# Mutations in a nanobody designed against a YqgF/RNase H-like protein

The target is a YqgF/RNase H-like domain-containing protein from Saganbacteria.

Target sequence: MNILAVDPGTEKCGLAVLSDALKVLDKKIVDPDVLTREIISFASRYAVSKIVIGEGTGSKFIKKELSLVELPVDVVFIPEAFSTLDARKRYYNDNPPKLFFRILPVSLLVPPCPIDDYAAVVLGERYLKFSD

Starting nanobody, numbered sequentially along the chain: QVQLVETGGGLVQAGGSLRLSCAASGNISSDSTMGWYRQAPGKQRELVAAISSEGTKSYADSVQGRFTISRDNAKNAVYLQMNSLTPEDTAVYFCNAWSLPDESGLPVETYWGQGTQVTVSS

The two are predicted to dock like this:
């Protein structure tokens, strides 16, 4: 079973496709104005069975747009119960800091790029870990 | 316009195998996703397996390792090989296809077959 996790933001949105074995198959950062199209494209490309969307300030618009599309894919909205630090930790797990900076705690590190895609990864991992 | 026609259902003993086939009787988008859903009496319709136009597959946990989905894009056909069947696999199996909207279109086009009965006797 593959899922699509969505972190809908007002400036940037994160997309991540995960298998039920918690493997990240793909991830992407997109602008909000193309979010619905990208959700549909990723859902089709990876044959996802469920779309998991974080509830937040950006989620009201996508909730409305997806209700109009009539996808045969289940859509669920879940609370975002993680911090910016959680996404940063996940980023640095994949992208270890250079040796000199490894002595610093993650809370003091600043990623050199947006990490909205890693926020979507964390959302998807939490859903799969706590769903039956 | 587009009609999905399932074949290959029937009665089989537990431990047996069946192969379901589904073909589109019209043109579907080359980037469509195809799949199989099933519904047992008194239960909700559930995903069994799905396959993207590029061949990415997804399976329900209950069928993983026993069922295999495949497709023939030239024929707009999708297949479900079902092995090691149990009575819990008894259901009506529906073929499904859905297409991405084009750049200017918003509605996803979704198609369902009429279903084929699969009955697994103990």

All structures and binding effects below come from computation rather than measurement.

## T33F

The T33F variant is predicted to be far less able to bind the target than the parent, meaning the best design so far. Thr33 in CDR1 hydrogen-bonds to target Ser44, including its backbone. With phenylalanine, no reliable bound structure emerges, probably because the ring is bulky and lacks a hydroxyl. The parent is retained.

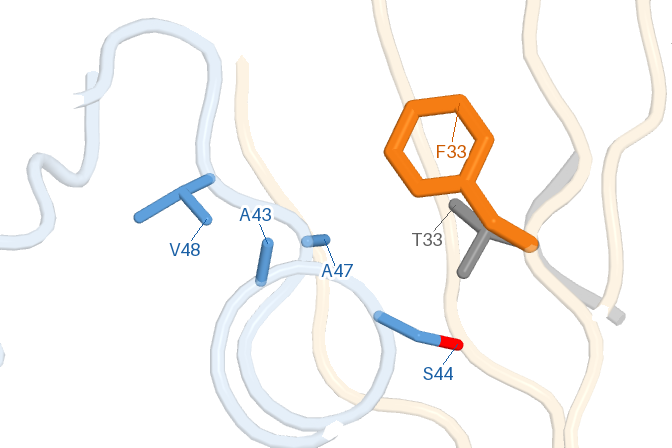
T33F, with the old side chain in gray, the new one in orange and target Ala43, Ser44, Ala47 and Val48 in blue. Only one of the repeated predictions is pictured each time, with dashes for its possible hydrogen bonds; only those that persist from model to model count as bonds in the text.

## S104R and T110N

For this CDR3 variant, predicted affinity rises relative to the parent. Position 104 makes no stable target contact with either side chain. Thr110 rests against target Pro72, whereas Asn110 hydrogen-bonds to the backbone of target Glu70. The amide bond is a plausible source of the gain, although neither mutation is tested alone. Both are carried forward.

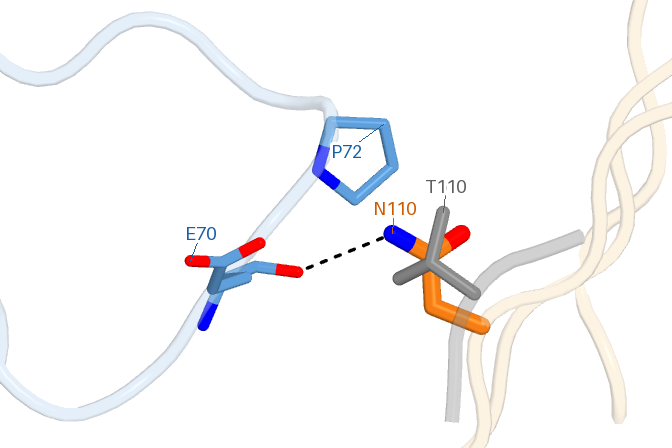
T110N beside target Glu70 and Pro72.

## E103P

After E103P, the binder is expected to hold the target about as tightly as the parent does. Glu103 in CDR3 only grazes target Arg37, while Pro103 hydrogen-bonds to it through the binder's backbone. The new bond brings no evident advantage, and Glu103 stays.

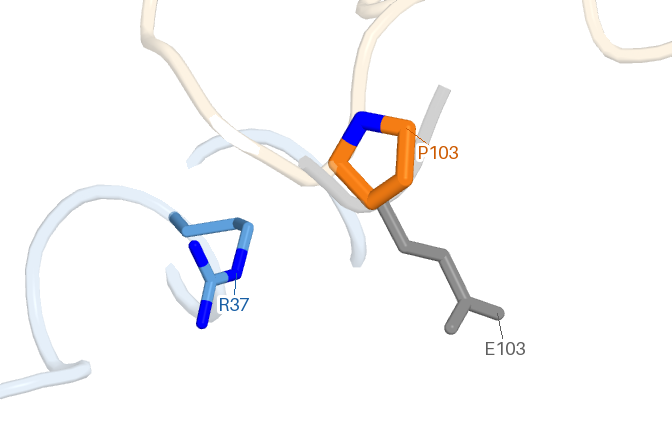
E103P near target Arg37.

## L100E and N110L

This CDR3 variant is predicted to be less able to bind. Leu100 lies against target Arg37 and Ile40; Glu100 instead hydrogen-bonds to Ser41 and forms a salt bridge with Arg45. Leu110 touches target Glu70 and Pro72 but cannot make the asparagine's hydrogen bond. Binder Pro101 takes up contact with Arg37 and Ile40, and binder Asn96 leaves Pro72.

The new polar contacts may not repay the cost of partly burying a carboxylate and losing the bond at position 110. Neither mutation is kept.

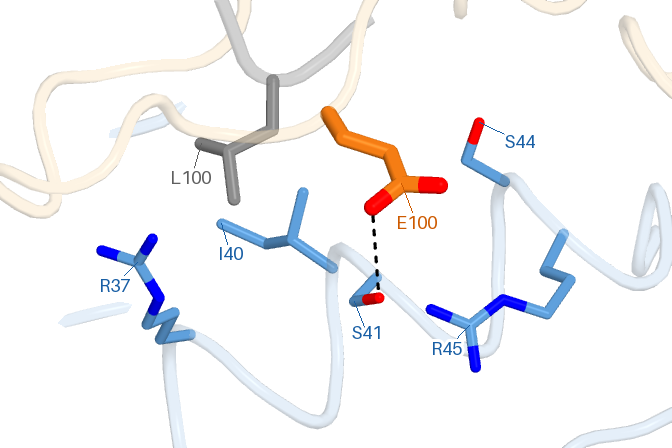
L100E among target Arg37, Ile40, Ser41, Ser44 and Arg45.

## T56I and P101V

With T56I and P101V, computed affinity rises. Position 56 in CDR2 sits against target Tyr46 before and after, and isoleucine offers the ring more nonpolar surface. Position 101 in CDR3 has no lasting target contact in either design, but binder Asp102 gains a salt bridge with target Arg37, and binder Leu106 reaches target Glu65. Removing the proline may let the loop settle differently. The two contributions cannot be separated, and this variant becomes the parent.

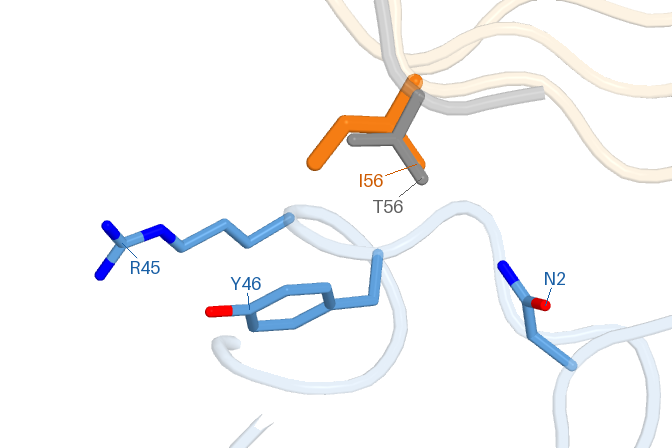
T56I with target Asn2, Arg45 and Tyr46.

## S58W and V108P

After these mutations, the binder is predicted to hold the target far more loosely. In the parent, Ser58 in CDR2 hydrogen-bonds to the backbones of target Asn2 and Ala47, and Val108 in CDR3 nestles against target Ile40, Val69 and Leu71. The variant cannot be placed on the target with confidence. Tryptophan may crowd the serine's site, proline may distort CDR3, or both. The parent stands.

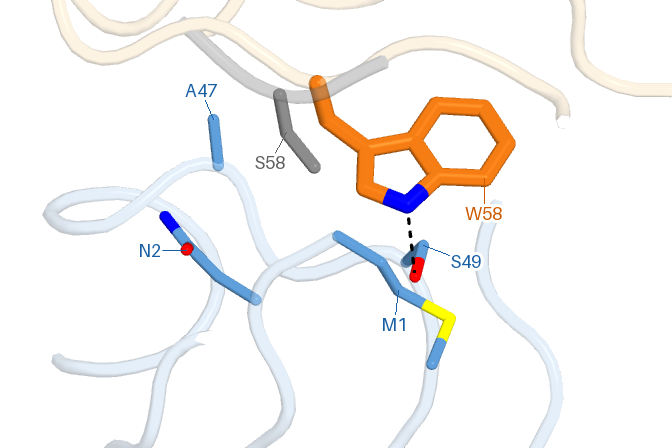
S58W with target Met1, Asn2, Ala47 and Ser49.

## P107R

The P107R variant is expected to be better able to bind. Neither side chain at this CDR3 position makes steady contact with the target, and the salt bridge from binder Asp102 to target Arg37 disappears. The contacts therefore do not explain the gain, which could reflect loop flexibility or charge. Arg107 is carried forward.

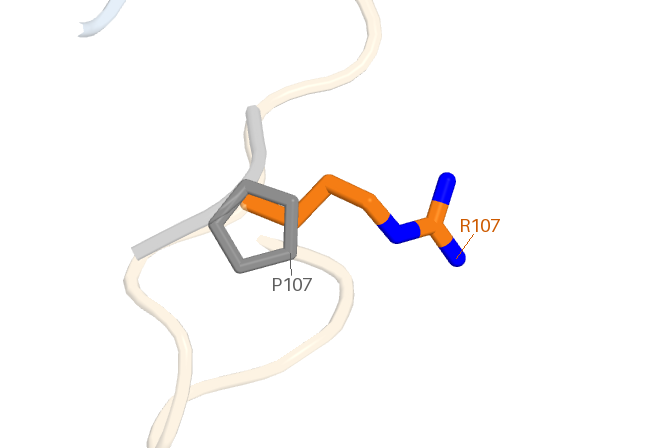
P107R, with no target residue close enough to be drawn.

## L106M and N110R

For this CDR3 variant, predicted affinity falls. Leu106 touches target Thr36, Arg37 and Glu65, whereas Met106 loses Glu65. Arg110 preserves the hydrogen bond to the backbone of target Glu70 and adds a salt bridge to that residue. Both new side chains are flexible, and the cost of ordering them may outweigh the charge pair. Neither is adopted.

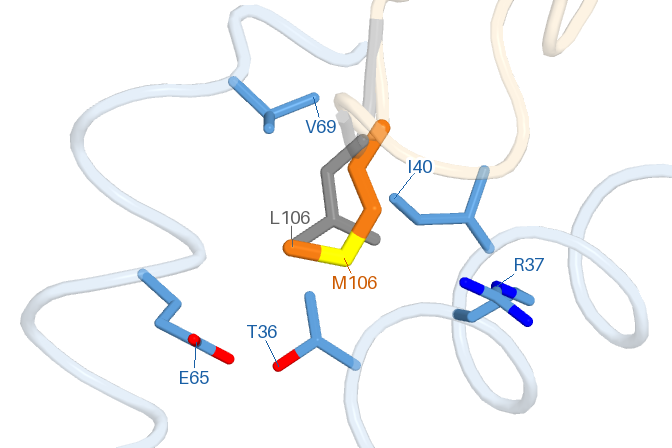
L106M with target Thr36, Arg37, Ile40, Glu65 and Val69.

## E103P in the updated parent

After E103P, the modelled hold on the target is again about as tight as the parent's. Glu103 now rests against target Arg37, and Pro103 only brushes it. That contact seems to contribute little, and the parent is unchanged.

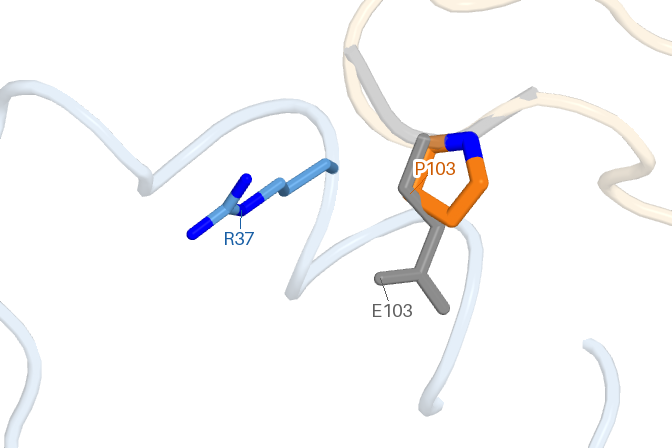
E103P beside target Arg37.

## L100A and E103R

This variant is predicted to be less able to bind. Ala100 scarcely reaches target Ile40, which leucine covers, and Arg103 makes only marginal contact with target Arg37. Binder Leu106 loses Arg37 and Glu65, and framework Tyr37 no longer rests on target Pro72. Reduced nonpolar contact and repulsion between the arginines are both possible causes. The pair is discarded.

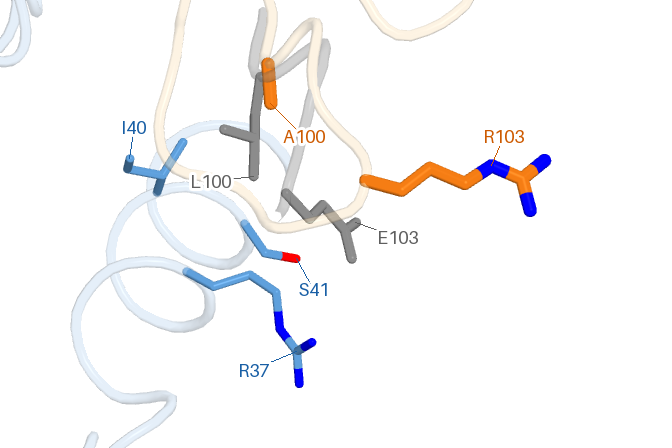
L100A and E103R with target Arg37, Ile40 and Ser41.

## E54G

For the E54G variant, computed affinity stays about level. Glu54 in CDR2 forms a salt bridge with target Arg45, while glycine makes no persistent contact. Binder Leu106 also loses target Glu65. Both interactions appear dispensable, the salt bridge perhaps because water competes for the charges. The parent keeps Glu54.

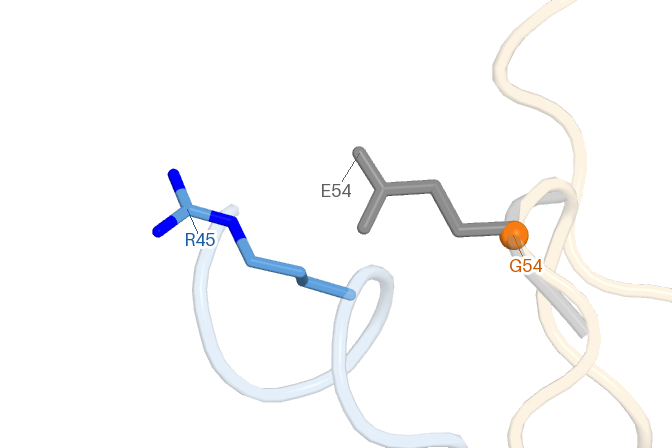
E54G near target Arg45.

## S58V

After S58V, the binder is expected to hold the target more loosely. Valine still touches target Asn2 and Ala47 but has no hydroxyl to bond with their backbones. Neighboring binder Tyr59 loses its backbone-to-backbone hydrogen bond with target Met1, although framework Leu47 gains contact there. This single mutation suggests that the small polar side chain anchors CDR2. Ser58 stays.

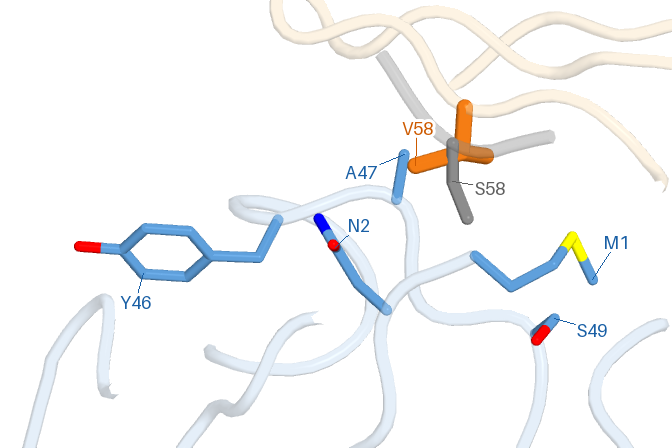
S58V with target Met1, Asn2, Tyr46, Ala47 and Ser49.

## I56S and V108A

This variant is predicted to be far less able to bind. Ser56 still meets target Tyr46, but with less nonpolar surface. Ala108 loses target Ile40 and only skims Val69, Glu70 and Leu71. Binder Ser58 also loses its bond to the backbone of target Ala47. Shrinking hydrophobic side chains in both CDR2 and CDR3 probably loosens the fit, though their shares are unknown. The parent is retained.

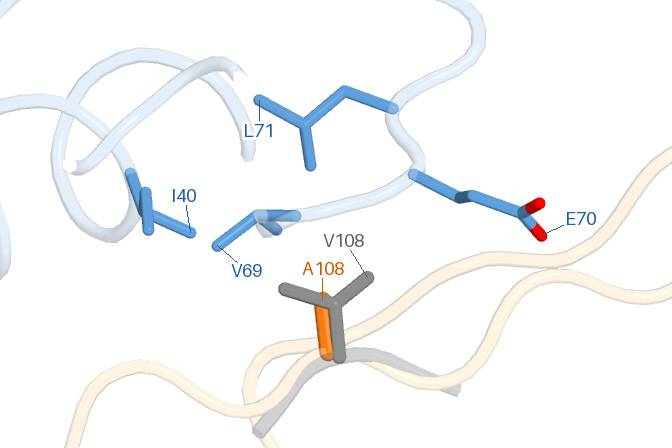
V108A with target Ile40, Val69, Glu70 and Leu71.

## I56L and E103M

With I56L and E103M, modelled affinity falls. Leu56 remains against target Tyr46, and Met103 makes a backbone hydrogen bond to target Arg37 in place of the glutamate's packing. Binder Ser52 no longer packs against target Arg45, and the Glu54 salt bridge is lost. Leucine's different branching may shift CDR2, but neither mutation is isolated and the cause is uncertain. Neither is kept.

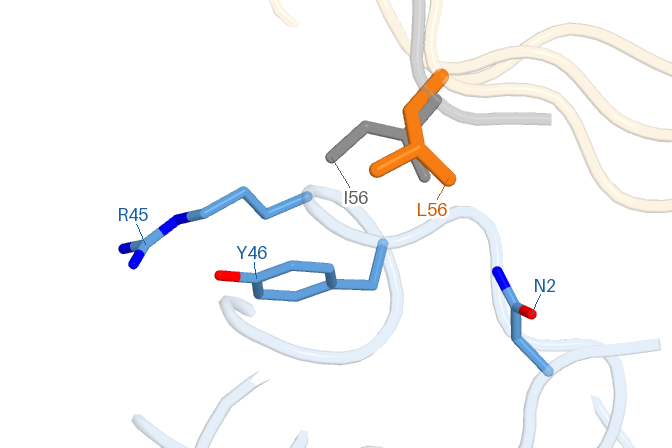
I56L with target Asn2, Arg45 and Tyr46.

## L100F

After L100F, the binder is predicted to hold the target about as tightly as before. The ring extends the contact from target Ile40 to Arg37 and Ser41. Meanwhile, binder Ser52 loses its packing and Glu54 its salt bridge with target Arg45, and binder Leu106 leaves target Glu65. The site appears to accept a larger hydrophobic residue without net benefit. Leu100 stays.

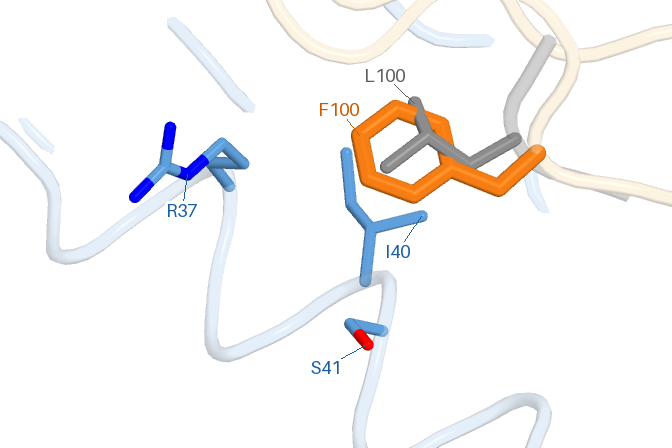
L100F with target Arg37, Ile40 and Ser41.

## T33I and Y59S

This variant is expected to be less able to bind. Ile33 touches target Ser44 and Ala47 but cannot make threonine's hydrogen bonds to Ser44. Ser59 in CDR2 keeps the bond to target Met1, which involves only backbone atoms. The missing hydroxyl at position 33 would fit the T33F result, although losing the tyrosine ring may also matter. The parent stands.

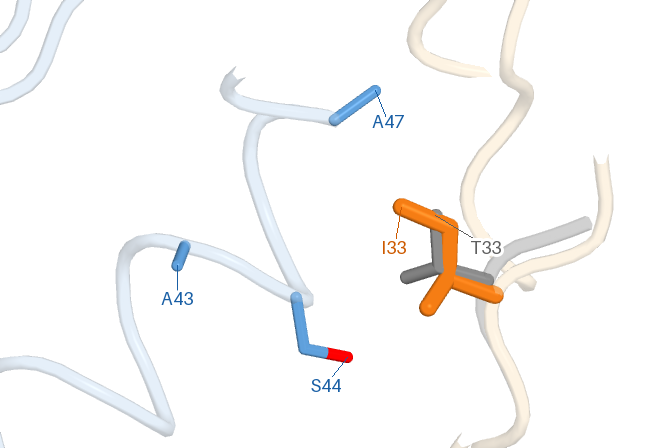
T33I with target Ala43, Ser44 and Ala47.

## W98F

For the W98F variant, predicted affinity falls. Trp98 in CDR3 spans target Ile40, Ala43 and Ser44 on a helix and Leu71, Pro72 and Val73 on a loop. Phenylalanine retains only Ser44, Pro72 and Val73. Binder Leu106 shifts from target Glu65 to Ile40 and Val69, and binder Thr33 packs against Ser44, but these adjustments apparently cannot replace the larger ring. Trp98 is retained.

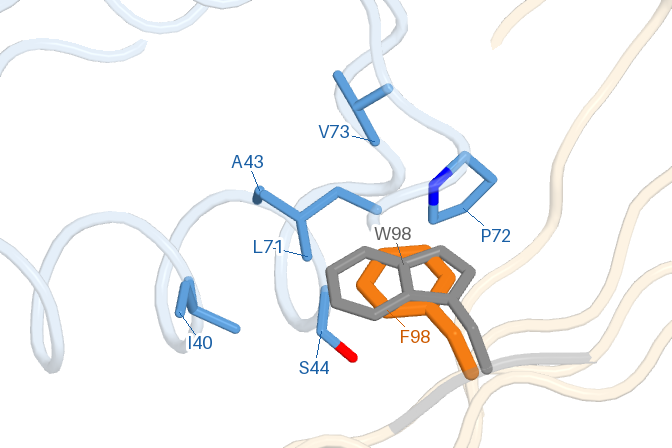
W98F with target Ile40, Ala43, Ser44, Leu71, Pro72 and Val73.

## N96D

After N96D, the binder is predicted to hold the target more loosely. Asn96 in CDR3 lies against target Pro72, which aspartate hardly reaches. Binder Asn110 moves onto Pro72 and loses its hydrogen bond to the backbone of target Glu70. As the two side chains are similar in size, the added negative charge is the likely cause. Asn96 stays.

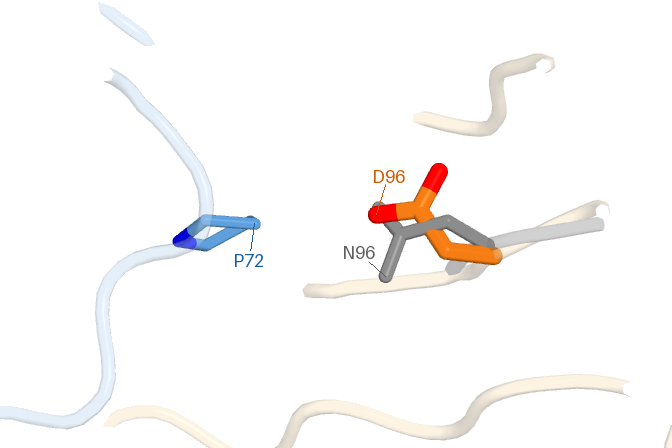
N96D beside target Pro72.

## Best overall design

The best design is the P107R variant, which also carries T56I, P101V, S104R and T110N. It is predicted to bind far better than the starting nanobody, with a confidently modelled interface.

Final sequence: QVQLVETGGGLVQAGGSLRLSCAASGNISSDSTMGWYRQAPGKQRELVAAISSEGIKSYADSVQGRFTISRDNAKNAVYLQMNSLTPEDTAVYFCNAWSLVDERGLRVENYWGQGTQVTVSS

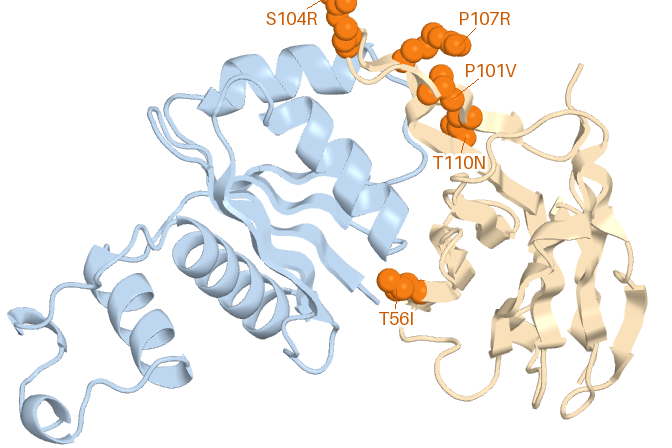
The whole final complex, with the target in pale blue, the binder in pale orange and side chains that differ from the start as orange spheres.

## What the target wants from a binder

The predictions favor hydrophobic coverage of the target surface formed by Ile40, Ala43, Val69, Leu71, Pro72 and Val73. On the binder, this means tryptophan at 98, supported by valine at 108 and leucine or phenylalanine at 100. Framework Tyr37 and Trp112, which are not varied, also contact Pro72. Isoleucine at 56 accompanies the best results against target Tyr46.

Around this surface, the predictions favor small, neutral polar residues on the binder: Thr33 for target Ser44, Ser58 for the backbones of Asn2 and Ala47, Asn110 for the backbone of Glu70, and Asn96 beside Pro72. Binder positions 54 and 103 tolerate some change, and arginine is preferred to proline at 107 despite making no steady contact.

The changes to avoid are removing the hydroxyl at 33 or 58, shrinking the hydrophobic side chains and placing a negative charge at 96. Evidence is clearest for positions 33, 58, 96 and 98, where single mutations lower predicted affinity. An added salt bridge is no assurance of a predicted gain on this target.